Antibody Fv designs against a Sporomusa STAS domain-containing protein

Target sequence: MTLQIRSNEEKVDLLIEGDIYEEHAECLRDMTFSYARRGIKKLDIQLCSTYYISSKGKQCLRLMKDTLDGQGVQVLFKPKL

Starting Fv, heavy and light chains: VH: QVQLQQSGADLVRPGASVKLSCTASGFTVSGYYMHWVKQRPEQGLEWIGRIFLRAGEIKYAPKFQDKATLTADTSSNTAYLQLSSLTSEDTAVYYCGRGWSLYSWGQGTTLTVSS VL: DIVMTQSQKLMSTSVGDRVSITCKASQIVFFLLAWYQQKPGQSPKPLIYLADTRHTGVPDRFTGSGSGTDFTLTINNVQSDDLADYFCLQFGSLPATFGAGTKLELK

Structure prediction before any mutation:
């Protein structure tokens, strides 16, 4: 997994390259939770060259999105999960 | 519960090779970043490299590219560090670690290279 | 390679004090920084990851702060059990790199 970050005061773009396994999903969850604590309201996660996402990884990302939505933080996956 | 059990202390001669092991329990090594770290009292902690077996990713610090070889075996749930052409500079404690930010550490393996 | 600088190699303190240990990156690492505690003869113990997030079981008197290049580990109400070496790790850029450490001792 390769990660690139672009941010401003309100929004963060995360560019992710490669397949996503459980650990990658856990890392993304922890990062997005940390951004939310720092006041970020929008997180765009771009999945580039991602041909596989493990089932536990996908579950982790969906729970992450639901949790942050409940806190008023929008998470958008591109493409949609 | 996550545990990393490393192989025991080793005493080797200069010029030899050694293979250190790190056996995991509570998770599958192939699905996590497994790291190796060298510690010497006066030089501190040095990151050797990491392996993510399922994606076929192996990365080394430039200093260790010609010294270290990282492998992992899913059937034994074990990560390995091989060190070649040993010198006294390789005398150190070696740690394995799990996770992108090194969330868990093994107990360390003391390697002594002496004539 | 990103150099992680802990400018204080040794800090003397007393039980009950507040201590701040700093770590500076030579390049931006965002908040991809961890803190570890190590006592003699033991493996490193994770304290903080992502600059400000405590690992499970770490007392709340340990706090991490900072982003970008400047990071601080703060120990409030220092206990005798907190006397150890402390070091940072950046994992935002390969090779991952450690600070040289700060030893915390009783005066």

The site on the target combines helical residues (E23, H24, C27, D30, M31, S34, Y35, R37, R38), strand residues (L3, I5, S7) and loop residues (M1, Y21). Numbering is sequential along each chain and follows no antibody scheme. Binder residues are labeled heavy-chain or light-chain. All structures and binding effects are computed, and none has been tested by experiment. Each design edits the working design, the best so far, and is compared with it.

Design 1 makes the heavy-chain edit R54→L in CDR-H2, where the arginine lies against target Y21. The calculation favors it, and it becomes the working design. Leucine keeps that packing and adds a backbone hydrogen bond to Y21. A neutral side chain may settle more easily beside the aromatic ring.

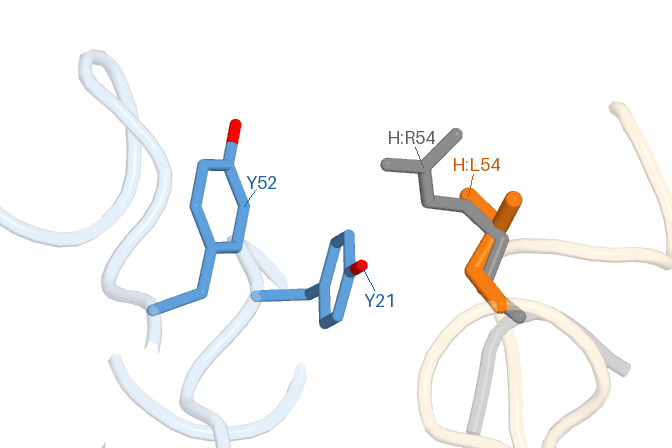
Heavy-chain R54→L near target Y21 and Y52, with the old side chain gray, the new one orange and target residues blue. The close-ups each come from a single predicted structure, whose polar contacts are dashed; only those that persist from model to model count as bonds in the text.

Design 2 combines heavy-chain A55→I / light-chain Y49→N. The alanine sits against target Y21, and the framework tyrosine grazes target D30. Predicted affinity is much lower. Isoleucine reaches target H24 as well as Y21, but the backbone hydrogen bond from heavy-chain L54 disappears, and the asparagine has no lasting contact. Crowding in CDR-H2 or loss of the framework ring could be responsible.

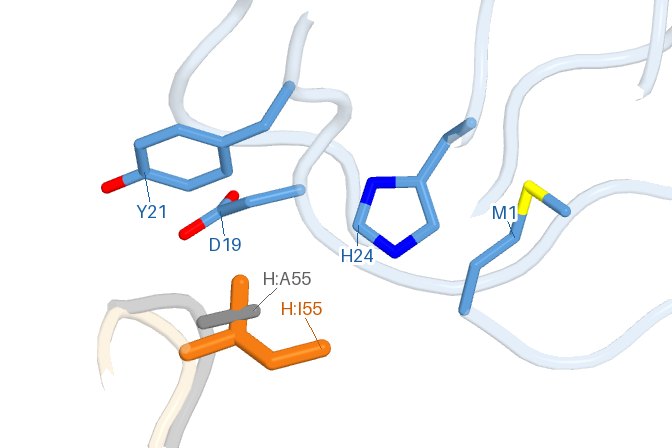
Heavy-chain A55→I with target M1, D19, Y21 and H24.

Design 3 tests light-chain F31→L / L50→R. The CDR-L1 phenylalanine covers target M31, S34, Y35 and R38, and the CDR-L2 leucine rests on target D30 and M31. The pair comes out behind in the prediction. Arginine forms a salt bridge with D30 and hydrogen bonds to its backbone and to S34. However, light-chain L31 and heavy-chain F100's predecessor in CDR-H3, W100, no longer reach M31, and light-chain T53 loses its hydrogen bond to target R37. The new polar contacts apparently do not repay these losses.

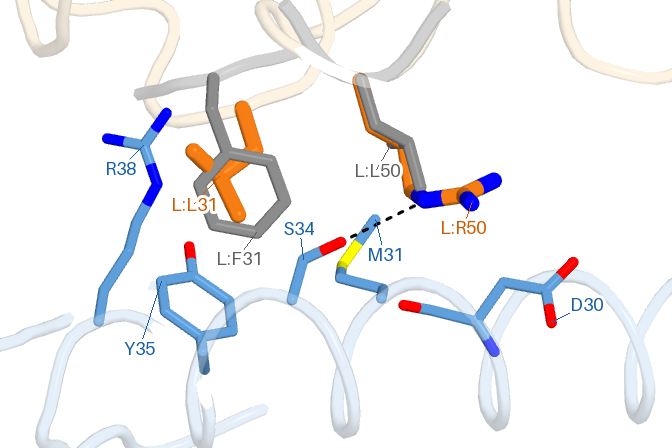
Light-chain F31→L / L50→R with target D30, M31, S34, Y35 and R38.

In design 4, light-chain L32→V / L50→F replaces two leucines that pack against target M31, the second also against D30. The calculation disfavors the change. Phenylalanine extends to target C27, while valine leaves M31 and only brushes target I5. Light-chain D52 gains a hydrogen bond to target S34, but heavy-chain L54 loses its bond to Y21 and heavy-chain W100 leaves target L3. Redistributing bulk around M31 may shift the whole Fv.

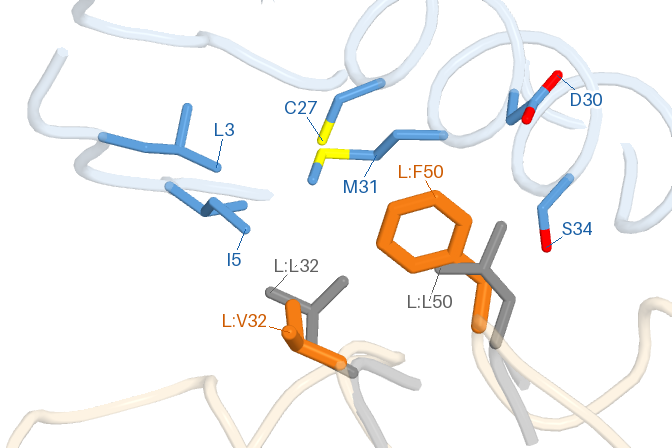
Light-chain L32→V / L50→F with target L3, I5, C27, D30, M31 and S34.

Design 5 introduces light-chain F30→L / Y49→F, at residues that respectively pack against target I5 and skim target D30. Predicted affinity is lower. Leucine still meets I5, and the new phenylalanine lies against D30, so the contacts offer no clear explanation.

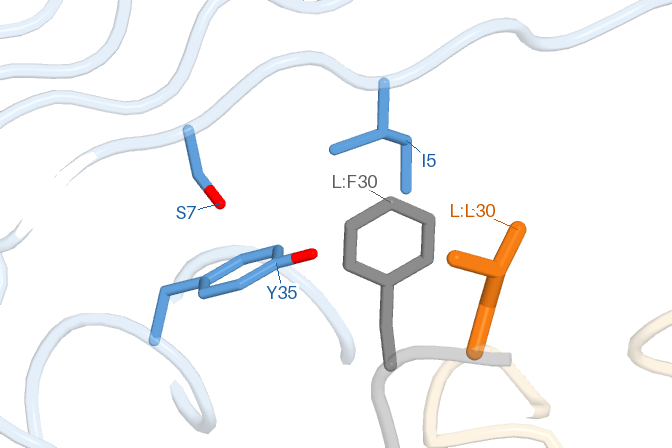
Light-chain F30→L with target I5, S7 and Y35.

Design 6 pairs heavy-chain E57→D / light-chain G92→L. The glutamate hydrogen-bonds to the backbone of target M1, and the CDR-L3 glycine has no regular partner. This design comes out ahead in the prediction, and both edits are carried forward. The shorter aspartate retains the bond, and leucine lightly touches target L3 and I5, although light-chain F31 loses M31. Either a less flexible acid or added cover for the nonpolar strand residues could account for the gain.

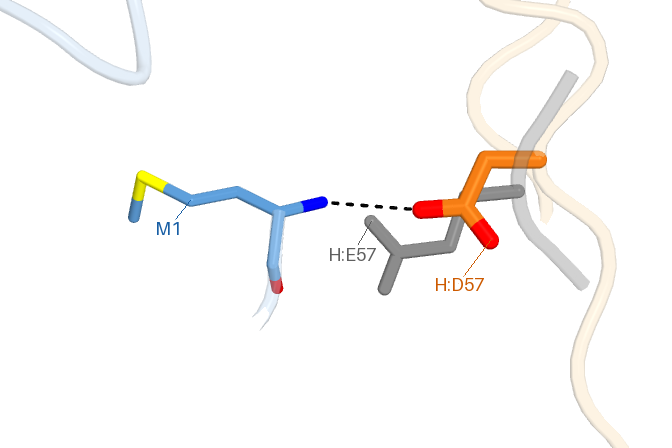
Heavy-chain E57→D with target M1.

Design 7 makes heavy-chain F52→L / G99→M. The phenylalanine spans target Y21 and H24, and the CDR-H3 glycine just reaches target E23. It is strongly disfavored by the calculation. Leucine keeps Y21 but loses H24, and methionine finds no stable partner, though light-chain F31 regains M31. An aromatic ring may be needed to span both target residues, or the loop may lack room for methionine.

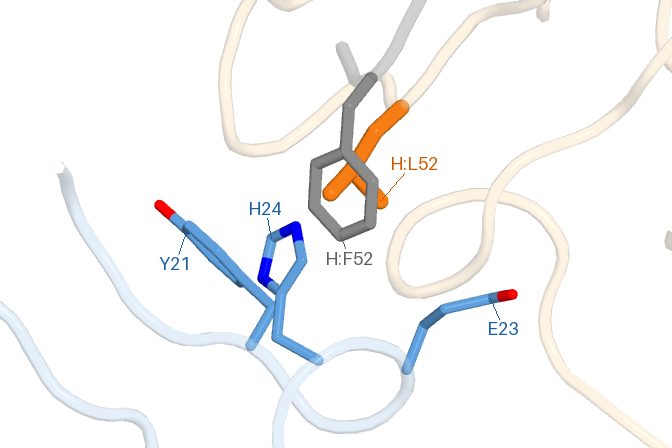
Heavy-chain F52→L with target Y21, E23 and H24.

Design 8 has the single edit light-chain F30→M, at the ring that rests on target I5. It falls behind in the prediction. Methionine also packs against I5, suggesting that a flat, rigid ring fits this surface better than an aliphatic chain. The leucine result in design 5 is consistent with that reading.

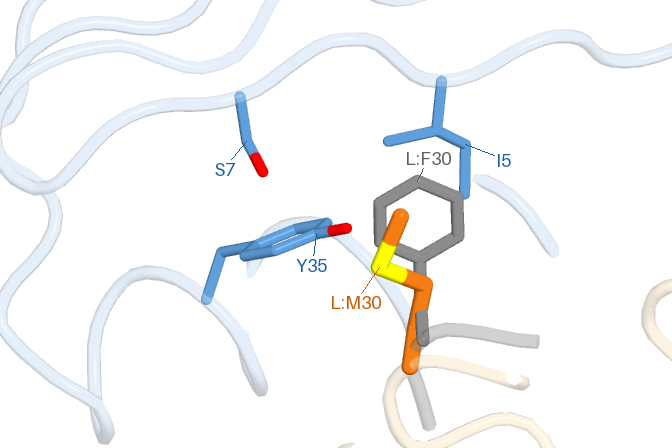
Light-chain F30→M with target I5, S7 and Y35.

Design 9 combines heavy-chain L54→R / light-chain F31→Q. The leucine packs against and backbone-bonds to target Y21, while the phenylalanine contacts target S34, Y35 and R38. Predicted affinity is about the same, and the working design stands. Arginine again lacks the backbone bond. Glutamine packs against and hydrogen-bonds to Y35, and the light-chain G66 backbone bonds to R38. These gains may offset the reversal of design 1.

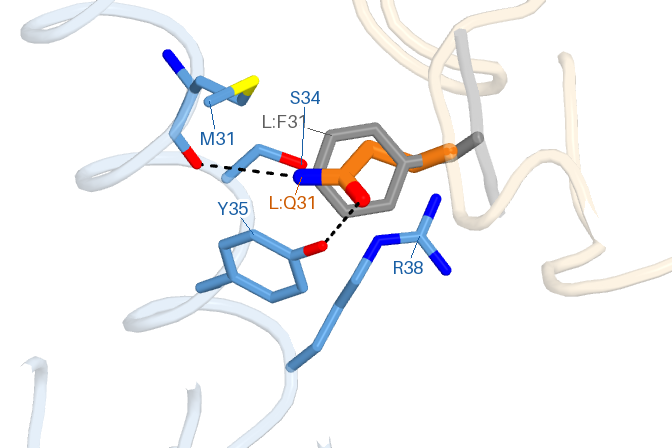
Light-chain F31→Q with target M31, S34, Y35 and R38.

Design 10 tests light-chain F31→N / L92→D, replacing the ring on target S34, Y35 and R38 and the leucine at the edge of target L3 and I5. It comes out far behind in the prediction. Asparagine meets Y35 much as glutamine does, and light-chain L32 picks up I5, but aspartate makes no persistent contact. A charge beside the nonpolar strand residues is a plausible cause, although the shorter amide may contribute.

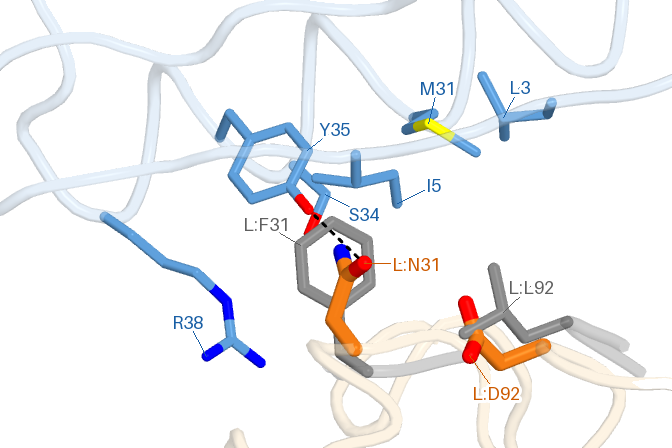
Light-chain F31→N / L92→D with target L3, I5, M31, S34, Y35 and R38.

Design 11 introduces heavy-chain W100→F / light-chain F91→Y. The tryptophan packs against target L3, C27 and M31 and bonds through its backbone to E23, while light-chain F91 has no consistent target contact. The calculation favors the pair, and both edits enter the working design. Heavy-chain F100 keeps C27 and the E23 bond, exchanging L3 and M31 for M1. The tyrosine also stays off the target. The smaller ring may fit more comfortably, but an indirect effect of the tyrosine cannot be excluded.

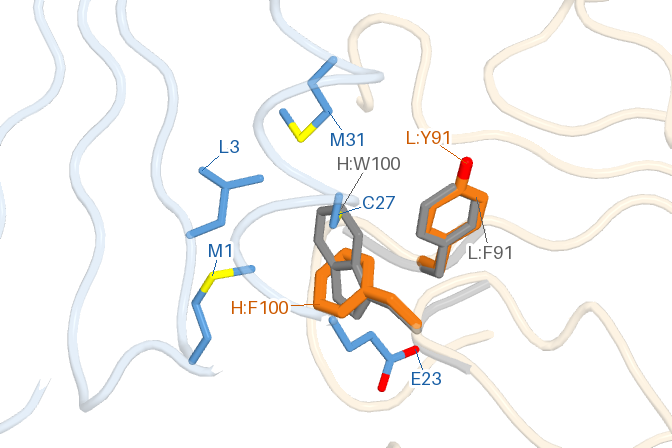
Heavy-chain W100→F / light-chain F91→Y with target M1, L3, E23, C27 and M31.

Design 12 changes CDR-H1 with heavy-chain Y32→I / Y33→H. The first tyrosine packs against target E23. The second hydrogen-bonds to target H24 and the M1 backbone, and uses its own backbone to bond to E23. The prediction is essentially level, so neither edit is kept. Isoleucine preserves the E23 packing. Histidine keeps the backbone bond and turns its side chain to E23, where a new hydrogen bond may compensate for losing M1 and H24.

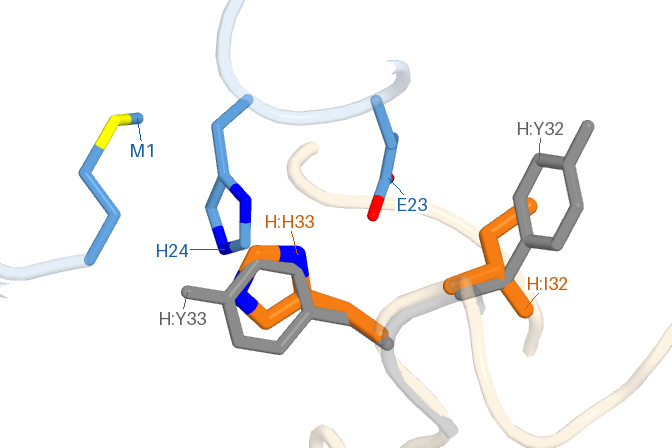
Heavy-chain Y32→I / Y33→H with target M1, E23 and H24.

Design 13 makes heavy-chain L54→I / light-chain F31→V, at residues facing target Y21 and target S34, Y35 and R38, respectively. The calculation shows no clear preference, and the working design is retained. Isoleucine packs against Y21 without the backbone bond, and valine keeps Y35 and R38. Light-chain neighbors appear to compensate: L50 reaches S34, Y49 settles against D30, and the G66 backbone bonds to R38.

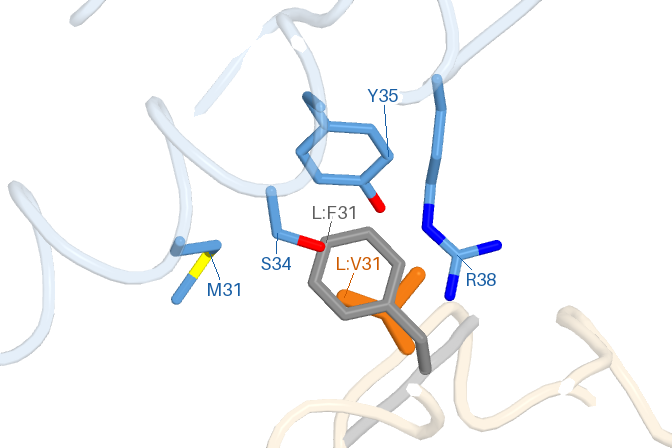
Light-chain F31→V with target M31, S34, Y35 and R38.

Design 14 places heavy-chain L54→Y at the residue that packs against and backbone-bonds to target Y21. Predicted affinity barely moves, and leucine stays. Tyrosine preserves both interactions, so its extra bulk appears to be accommodated without benefit.

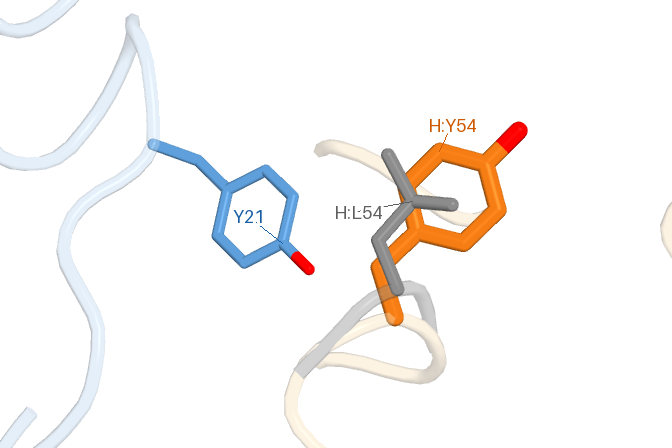
Heavy-chain L54→Y with target Y21.

Design 15 combines heavy-chain G31→S / light-chain Y49→P, at residues in marginal contact with target E23 and D30, respectively. Predicted affinity is much lower. Serine remains marginal to E23, and proline loses D30. Proline may distort the framework leading into CDR-L2, although losing the glycine could also matter.

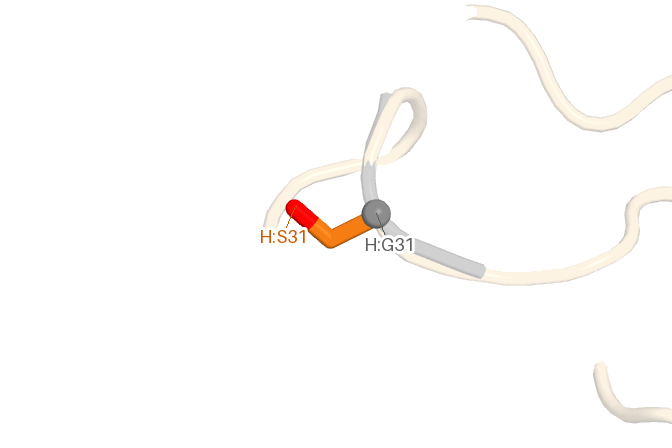
Close-up of heavy-chain G31→S, with no target residue near enough to be drawn.

Design 16 makes heavy-chain G31→Y alone, at the CDR-H1 glycine that grazes target E23. The calculation disfavors it. Tyrosine engages E23 no more closely, and heavy-chain L54 loses its backbone bond to Y21. A side chain here may disturb the adjacent loops while adding no useful contact.

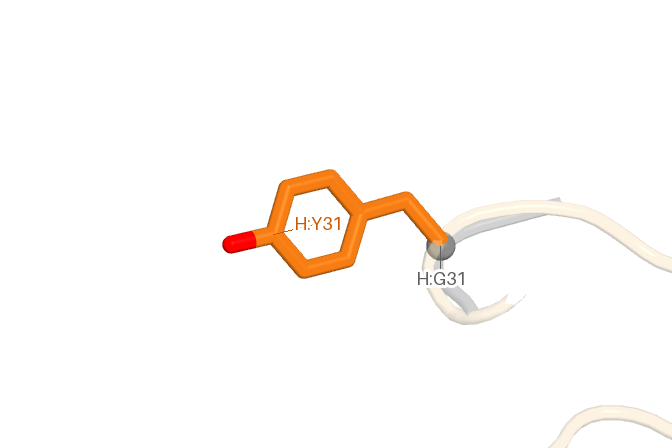
Close-up of heavy-chain G31→Y, with no target residue near enough to be drawn.

The best design overall is design 11, whose predicted affinity is much higher than that of the starting Fv and whose interface is modeled with confidence. It carries heavy-chain R54→L / E57→D / W100→F and light-chain F91→Y / G92→L.

Final sequences: VH: QVQLQQSGADLVRPGASVKLSCTASGFTVSGYYMHWVKQRPEQGLEWIGRIFLLAGDIKYAPKFQDKATLTADTSSNTAYLQLSSLTSEDTAVYYCGRGFSLYSWGQGTTLTVSS VL: DIVMTQSQKLMSTSVGDRVSITCKASQIVFFLLAWYQQKPGQSPKPLIYLADTRHTGVPDRFTGSGSGTDFTLTINNVQSDDLADYFCLQYLSLPATFGAGTKLELK

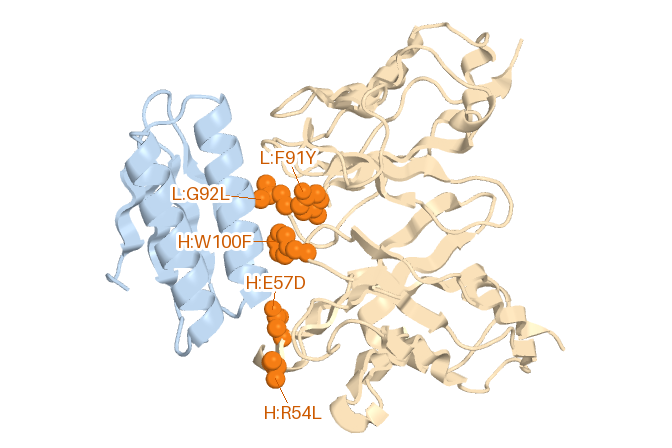
The final complex, with the target pale blue, the binder pale orange and side chains that differ from the start as orange spheres.

The predictions favor a binder that covers the target's nonpolar and aromatic residues and supplies polar partners around them. On the heavy chain, this means a ring at 52 across target Y21 and H24, leucine or tyrosine at 54 against Y21, and F100 against target M1 and C27. Heavy-chain Y33, R50 and D57 hydrogen-bond to the M1 backbone, while the backbones of heavy-chain 33 and 100 hold target E23. On the light chain, the favored arrangement has F30 on target I5, L92 on L3 and I5, L32 on M31 and L50 on D30. Light-chain D52 forms salt bridges with target R37 and R38, and T53 bonds to R37, though neither is varied here. Light-chain 31, facing target Y35, appears to accept glutamine or valine in place of phenylalanine.

Single edits argue against methionine at light-chain 30 and tyrosine at heavy-chain 31. Paired edits, where the cause is less certain, argue against enlarging heavy-chain A55 or G99, shrinking heavy-chain F52 or light-chain L32, replacing light-chain Y49 or L50, and putting an acid at light-chain 92. The calculation does not reliably reward a new contact that comes at the expense of existing ones.